# Mutations in a minibinder against a MIP18 family-like protein

The starting design was a 70-residue, four-helix minibinder modelled against a MIP18 family-like domain-containing protein from unclassified Deltaproteobacteria. All structures and binding outcomes here were computed, not measured.

Target: MSSETNPQNEELGAMDGEEQEASSRPAGEAASVGLDTEAVKEEVIRSLHRVYDPEIPVNIYELGLIYSVEVAVDGVVTIEMTLTSPACPVAGSLPGEVEAMAGTVEGVTLVTVNLTWDPPWTPYKMSEAARLELNFW

Starting design: PPGPGAGSPLEQIRLRHEALVKAESPEELERRLIESFGDSPEVREWARLIARDWFSPEMAGFREEVIARQ

Backbone model:
Amino acid sequence: MSSETNPQNEELGAMDGEEQEASSRPAGEAASVGLDTEAVKEEVIRSLHRVYDPEIPVNIYELGLIYSVEVAVDGVVTIEMTLTSPACPVAGSLPGEVEAMAGTVEGVTLVTVNLTWDPPWTPYKMSEAARLELNFW
Amino acid sequence: PPGPGAGSPLEQIRLRHEALVKAESPEELERRLIESFGDSPEVREWARLIARDWFSPEMAGFREEVIARQ
């Protein structure tokens, strides 16, 4: 009888998140791929809290513009994001700012930012705290 | 009806919220959004996606909750 309503926007970008690789057999000390992708993802998400939509005084993560963050073992970060509307006058600059900010995180080798309109952003993508702070509930 | 580029960014979010709450069908929601944001091919497709998503089965419980709060 549970609602499938997940309150966290920071649902795992990788759907396998809770399964720490079951094949984590340490076959020796060859840790050439030792990137802690979950830690990098968390740092990237934290860094995105420092990016603001120029029209709304809420960081873009609390605004709900970041749909997913995936971190590969080679440090490639793929971010899917959107904008509040397709007519946003700064649409050309915000994805670049996201790319630059995510690129400051240790372990990141490349950032790819994909702008998508599906699903479209609505005010209900904002965190509840952001909606309350903006007097919009 | 408010036109494109209405006032503050918060006003734009509010106009969108009004459309979501007031529309009783996907077609009405699309029309309200086009009226608020301008009639262009890009806005029309965006409005269609919003209407599809808002009226989807996955959104139904949340939509009912939002409407009940009005």
């Amino acid at each position: 009888m549970s609602s499938e309503t997940n309150p966290q926007n920071e649902e795992l970008g990788a759907m396998d998140g809770e399964e720490q690789e079951a094949s984590s057999r340490p076959a020796g000390e060859a840790a050439s791929v030792g990137l802690d992708t979950e830690a990098v993802k968390e740092e990237v998400i934290r860094s995105l809290h420092r990016v603001y939509d120029p029209e709304i005084p809420v960081n873009i993560y609390e605004l709900g513009l970041i749909y997913s963050v995936e971190v590969a073992v080679d440090g490639v970060v793929t971010i899917e994001m959107t904008l509040t509307s397709p007519a946003c006058p700064v649409a050309g600059s915000l994805p670049g700012e996201v790319e630059a900010m995510a690129g400051t995180v240790e372990g990141v080798t490349l950032v790819t930012v994909n702008l998508t309109w599906d699903p479209p952003w609505t005010p209900y993508k904002m965190s509840e705290a952001a909606r309350l702070e903006l007097n919009f509930w | 009806p408010p036109g494109p580029g209405a006032g503050s960014p918060l006003e734009q979010i509010r106009l969108r919220h009004e459309a979501l709450v007031k529309a009783e069908s996907p077609e009405e929601l699309e029309r309200r959004l086009i009226e608020s944001f301008g009639d262009s091919p890009e806005v029309r497709e965006w409005a269609r996606l919003i209407a599809r998503d808002w009226f989807s089965p996955e959104m139904a419980g949340f939509r009912e909750e939002v409407i009940a709060r009005q």

The binder lay across a site made mostly of loops. On its first helix, Ile13 sat among target Ile56, Trp121, Pro123 and Phe136, while Arg16 hydrogen-bonded to the backbone of target Thr84. On its third helix, Trp46 covered target Ser85 and Pro86, Leu49 and Ile50 rested on target Pro120, and Arg52 formed a salt bridge with target Asp118. Binder His17, Leu20, Trp54, Phe62 and Val66 surrounded target Tyr124.

Mutations always refer to the binder, and each mutant was made from the running best and compared with it.

## Glu24Lys

The predicted effect of Glu24Lys on binding was essentially nil. Neither side chain made steady contact with the target from this loop position, so the charge reversal probably had little to act on. The starting design remained the running best.

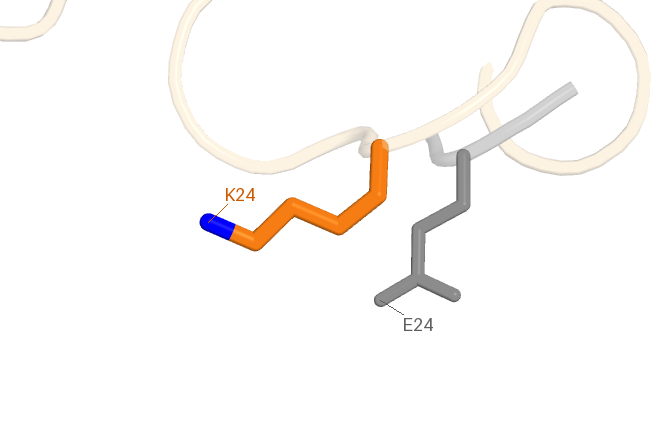
Glu24Lys, with the old side chain in gray and the new in orange; target residues, blue in the close-ups, are too distant to appear here. These views use one predicted model apiece and draw its polar contacts as dashes; the text counts only contacts that most of the models share.

## Gly3Pro

After Gly3Pro, the binder was predicted to bind about as before. Proline restricts a backbone that glycine leaves flexible, but neither residue engaged the target from this N-terminal loop. The mutation was not kept.

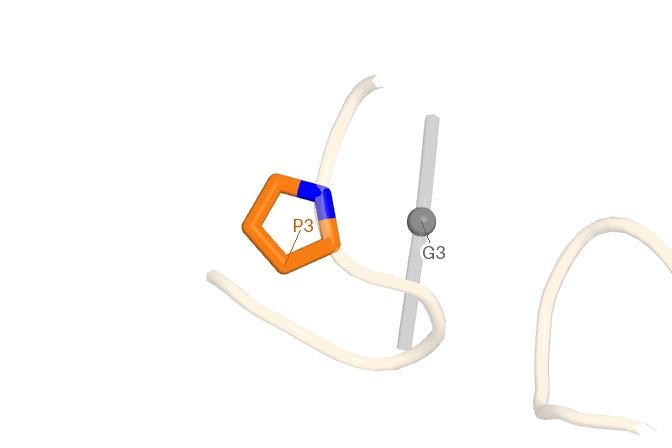
Gly3Pro, with the old binder laid onto the new pose and no target residue near enough to draw.

## Ile50Lys

What Ile50Lys did, basically, was reduce predicted binding. Ile50, on the third helix, had rested against target Pro120, and the mutant could not be placed reliably on the target. A proline ring offers no partner for a positive charge, which may explain the loss. Ile50 stayed.

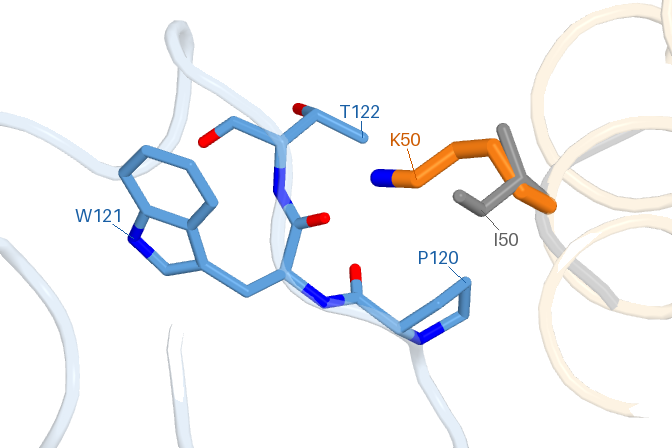
Ile50Lys laid onto the earlier design's pose, beside target Pro120, Trp121 and Thr122.

## Ile13Tyr + Glu42Arg + Leu49Trp + Arg69Asp

The computed effect of Ile13Tyr + Glu42Arg + Leu49Trp + Arg69Asp was unfavorable, and the mutant's pose was uncertain. Ile13 had filled a hydrophobic patch and Leu49 had lain against target Trp117 and Pro120, so larger rings may have crowded either spot. Glu42 had only grazed target Pro86. Arg69Asp removed a positive charge near target Arg131, sensible in principle, but the individual effects could not be separated. All four were dropped.

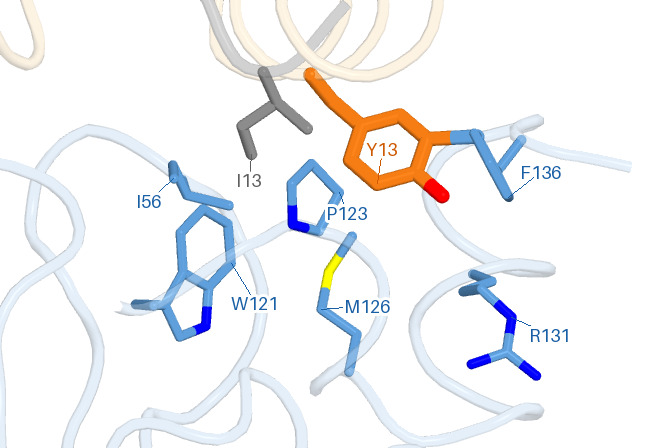
Ile13Tyr with target Ile56, Trp121, Pro123, Met126, Arg131 and Phe136.

## Pro9Tyr

With Pro9Tyr, the binder was expected to bind about as tightly as before. Pro9, at the start of the first helix, had touched target Glu55. Tyrosine also reached target Asp53, Ile56 and Thr84, and hydrogen-bonded to the threonine. Stripping water from these largely polar neighbors may have offset the added contact. Pro9 was retained.

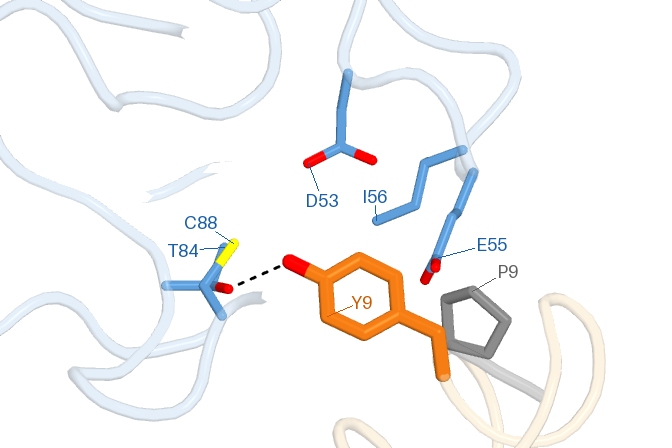
Pro9Tyr with target Asp53, Glu55, Ile56, Thr84 and Cys88.

## Ser36Asp + Val43Ile + Ile50Gln + Ile67Val

Ser36Asp + Val43Ile + Ile50Gln + Ile67Val boosted predicted binding, and the mutant became the running best. Gln50 still lay on target Pro120 and added a hydrogen bond to the backbone of target Trp121. Unlike lysine, glutamine offers a polar group without bringing a charge. Ile43, a carbon larger than valine, settled against target Pro86, which Val43 had only brushed.

Positions 36 and 67 had no steady target contact before or after. Elsewhere, binder Pro9 reached target Ile56, and binder Arg16 gained a hydrogen bond to the backbone of target Trp121. The changes at 43 and 50 were plausible contributors, though neither was tested alone.

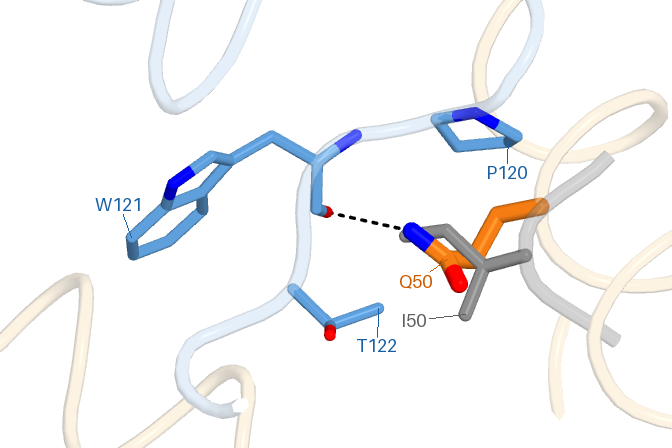
Ile50Gln with target Pro120, Trp121 and Thr122.

## Arg14Tyr

Arg14Tyr had no clear effect on modelled binding. Arg14, on the first helix, had skimmed target Leu134 and Phe136. Tyrosine leaned on Phe136 and hydrogen-bonded to the Leu134 backbone, but at the rim of the site such a bond may merely replace one with water. The running best was unchanged.

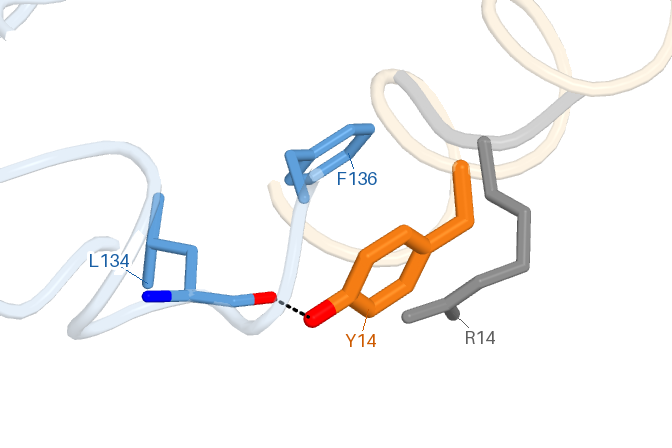
Arg14Tyr with target Leu134 and Phe136.

## Arg16Tyr + Gln50Arg

After Arg16Tyr + Gln50Arg, the binder was predicted to bind far more loosely, and no dependable pose emerged. Arg16 had hydrogen-bonded to the backbones of target Thr84 and Trp121, and Gln50 to that of Trp121. A rigid ring may have fitted poorly at 16, while arginine at 50 repeated the positive charge that had fared badly as lysine. Either could have been responsible, and neither was kept.

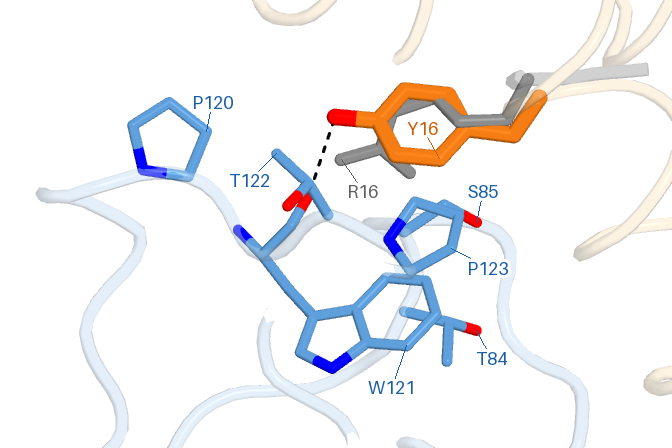
Arg16Tyr with target Thr84, Ser85 and Pro120 through Pro123.

## Glu42Ile + Leu49Asp

What Glu42Ile + Leu49Asp did was weaken predicted binding. On the third helix, Ile42 touched target Pro86 as Glu42 had in the running best, but neighboring Ile43 lost its hold there. Asp49 gave up leucine's contact with target Trp117 and hardly reached Pro120. A short, charged side chain covers these rings poorly, making position 49 the likelier cause. The pair was discarded.

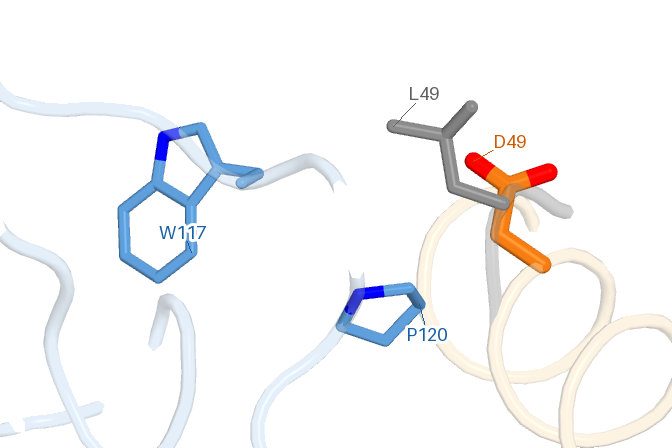
Leu49Asp with target Trp117 and Pro120.

## Leu10Phe + Phe62Met

The predicted effect of Leu10Phe + Phe62Met was unfavorable. Phe10 kept leucine's contact with target Leu134 and added Pro57. Met62, on the fourth helix, still met target Tyr124, but binder His17 no longer packed against that tyrosine. Losing the ring at 62 may have loosened the enclosure around it, although the mutations were not separated. Both were dropped.

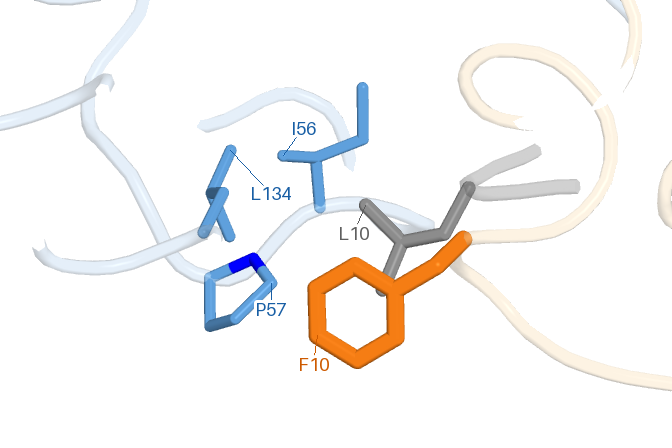
Leu10Phe with target Ile56, Pro57 and Leu134.

## Leu10Arg + Arg14Lys

After Leu10Arg + Arg14Lys, binding was expected to stay about the same. Arg10 lay against target Leu134 as leucine had, presumably through the aliphatic part of its side chain. Lys14 lost arginine's faint contact with target Leu134 and Phe136. This edge of the first helix appeared tolerant, and the running best stood.

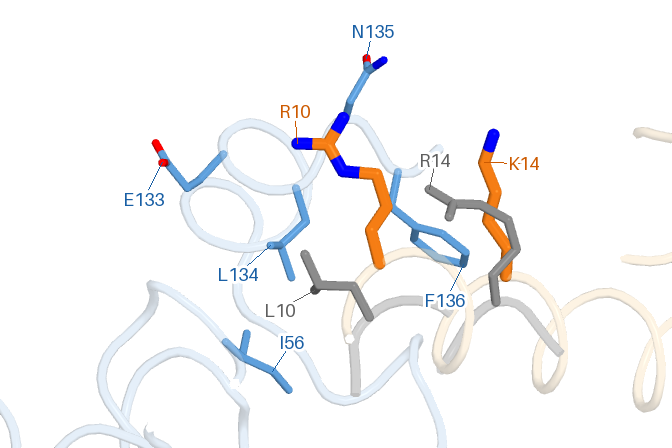
Leu10Arg + Arg14Lys with target Ile56 and Glu133 through Phe136.

## Gly3Pro + Glu30Arg

Gly3Pro + Glu30Arg strengthened predicted binding, and both were carried forward. Neither position had steady target contact before or after, so contacts did not explain the gain. Gly3Pro alone had been neutral in the starting design, which hinted at Glu30Arg, on the second helix, or at the combination. An effect on the binder's fold or overall charge was possible.

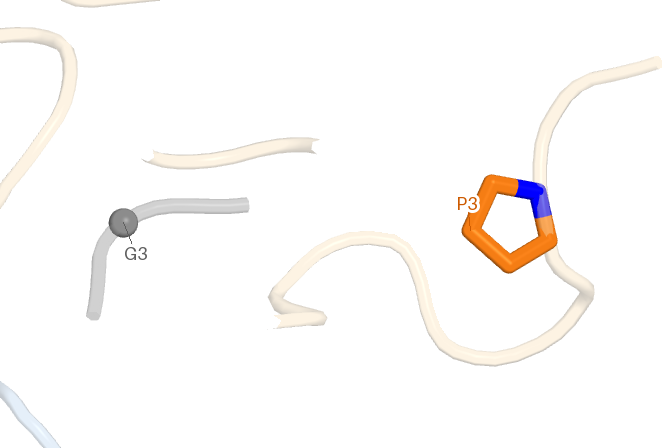
Gly3Pro, with the old binder laid onto the new pose and no target residue within drawing range.

## Glu42Tyr + Trp46Gln

The computed effect of Glu42Tyr + Trp46Gln was strongly unfavorable, leaving the binder's placement in doubt. Glu42 had touched target Pro86, and Trp46 had spread over target Ser85 and Pro86. Glutamine cannot supply tryptophan's broad, flat surface, a plausible reason for the loss, though Tyr42 may have contributed. Neither was adopted.

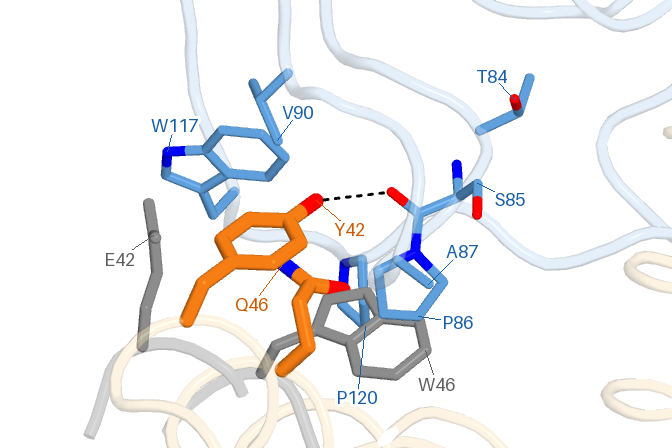
Glu42Tyr + Trp46Gln with target Thr84 through Ala87, Val90, Trp117 and Pro120.

## Arg16Ile

After Arg16Ile, the binder was predicted to bind much more tightly, and this mutant became the running best. Arginine had touched target Pro123 and hydrogen-bonded to the backbones of target Thr84 and Trp121. Isoleucine gave up those interactions and packed against Trp121. Binder Leu20 also regained contact with target Tyr124, while binder Asp53 came off target Pro120.

Arginine's hydrogen bonds may not have repaid the cost of partly burying its charge. A compact hydrophobic side chain would avoid that cost without the bulk of the tyrosine tried earlier.

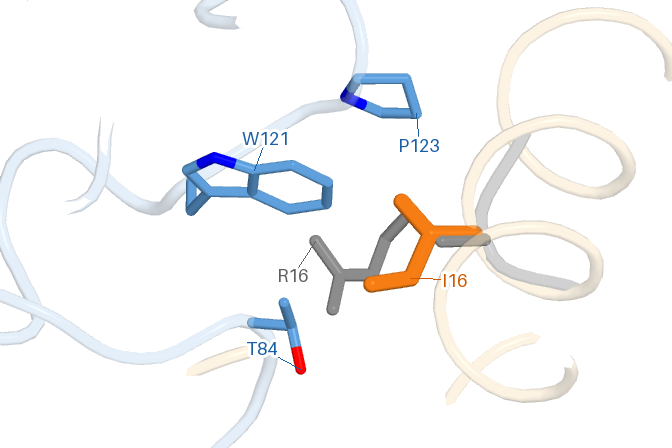
Arg16Ile, with the old binder laid onto the new pose, beside target Thr84, Trp121 and Pro123.

## Ile13Trp + Trp46Gln + Asp53Met + Met59Ser

What Ile13Trp + Trp46Gln + Asp53Met + Met59Ser did was sharply reduce predicted binding, with no trustworthy pose. Ile13 had nestled among target Thr84, Trp121, Pro123 and Phe136, where tryptophan may have been too large. Trp46Gln again removed the ring covering target Ser85 and Pro86. Asp53Met took away a negative charge near target Asp118, and Met59 had made no steady target contact. Suspicion fell on 13 and 46, both also mutated in earlier losses, but neither was isolated. The set was dropped.

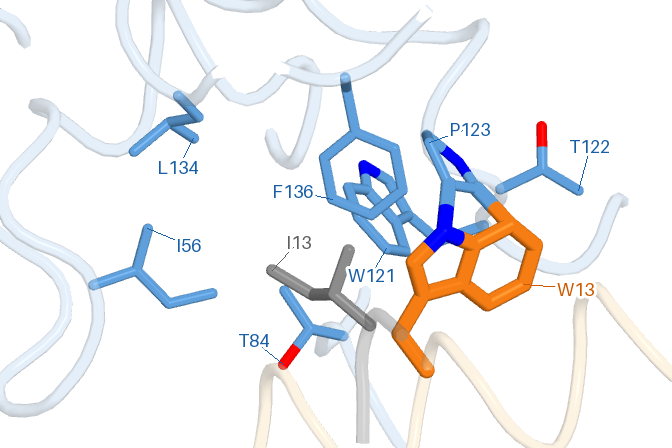
Ile13Trp with target Ile56, Thr84, Trp121 through Pro123, Leu134 and Phe136.

## Val21Phe + Phe37Tyr + Trp54Met + Glu65Asn

The predicted effect of Val21Phe + Phe37Tyr + Trp54Met + Glu65Asn was a large loss of binding. Met54 lacked tryptophan's contact with target Tyr124, and binder Val66 lost touch with it too. Phe21 met target Trp137, whereas valine had grazed Tyr124. Tyr37 sat on target Ser85 as phenylalanine had, position 65 stayed clear of the target, and binder His17 gained contact with target Pro123. Thinner packing around Tyr124 was the most plausible cause. None of the mutations was kept.

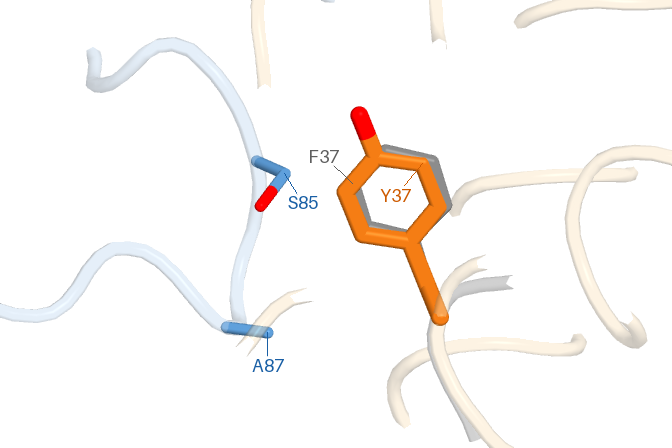
Phe37Tyr with target Ser85 and Ala87.

## Asp53Trp + Val66Phe

After Asp53Trp + Val66Phe, the binder was predicted to bind more loosely. Trp53 replaced a negative charge near target Asp118 with a ring lying on target Pro119 and Pro120, while Phe66 touched target Tyr124 as valine had. These contacts did not account for the loss, though the added bulk may have strained the fit. The running best was retained.

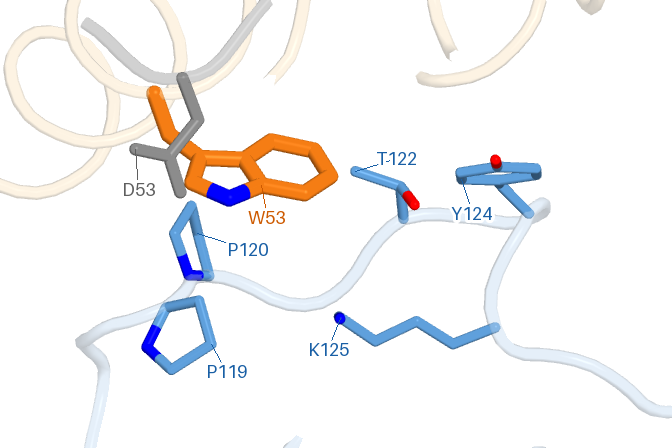
Asp53Trp with target Pro119, Pro120, Thr122, Tyr124 and Lys125.

## The final design

The best design overall carried Gly3Pro + Arg16Ile + Glu30Arg + Ser36Asp + Val43Ile + Ile50Gln + Ile67Val. It was predicted to bind far better than the start, with a confidently modelled interface. In that model, unmutated binder Gln12 also hydrogen-bonded to target Thr84, Ser85 and the backbone of Ala87.

Final design: PPPPGAGSPLEQIRLIHEALVKAESPEELRRRLIEDFGDSPEIREWARLQARDWFSPEMAGFREEVVARQ

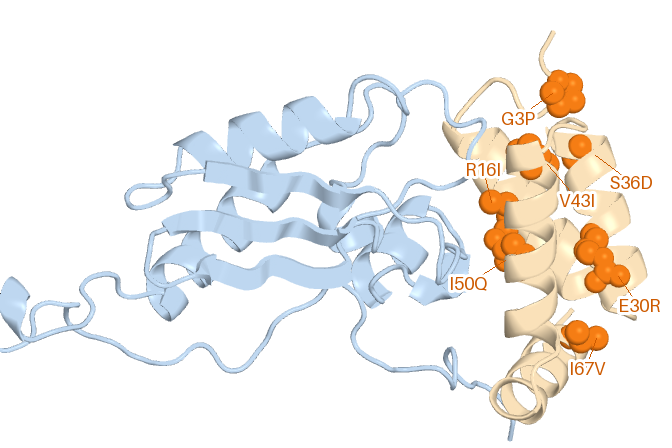
The final complex, with the target in pale blue, the binder in pale orange and side chains that differ from the start as orange spheres.

## What the target wants from a binder

The predictions favored compact hydrophobic side chains against target Trp121, with isoleucine at binder positions 13 and 16. Arg16Ile was the clearest single gain, while aromatic residues at either position appeared only in losing combinations.

Along the third helix, they favored Ile43 and Trp46 over target Pro86, Leu49 on target Trp117 and Pro120, and neutral Gln50 bonding to the target's Trp121 backbone. Binder Arg52 kept its salt bridge to target Asp118. Target Tyr124 was best enclosed by binder His17, Leu20, Trp54, Phe62 and Val66. Much of this rested on combined mutations or on residues never varied.

The predictions argued against positive charge at 50 and, less directly, against aspartate or tryptophan at 49 and the loss of rings at 46, 54 or 62. Extra contacts at binder positions 9 and 14 brought no predicted benefit, so close fit and avoiding buried charge appeared to matter more than added surface or hydrogen bonds alone.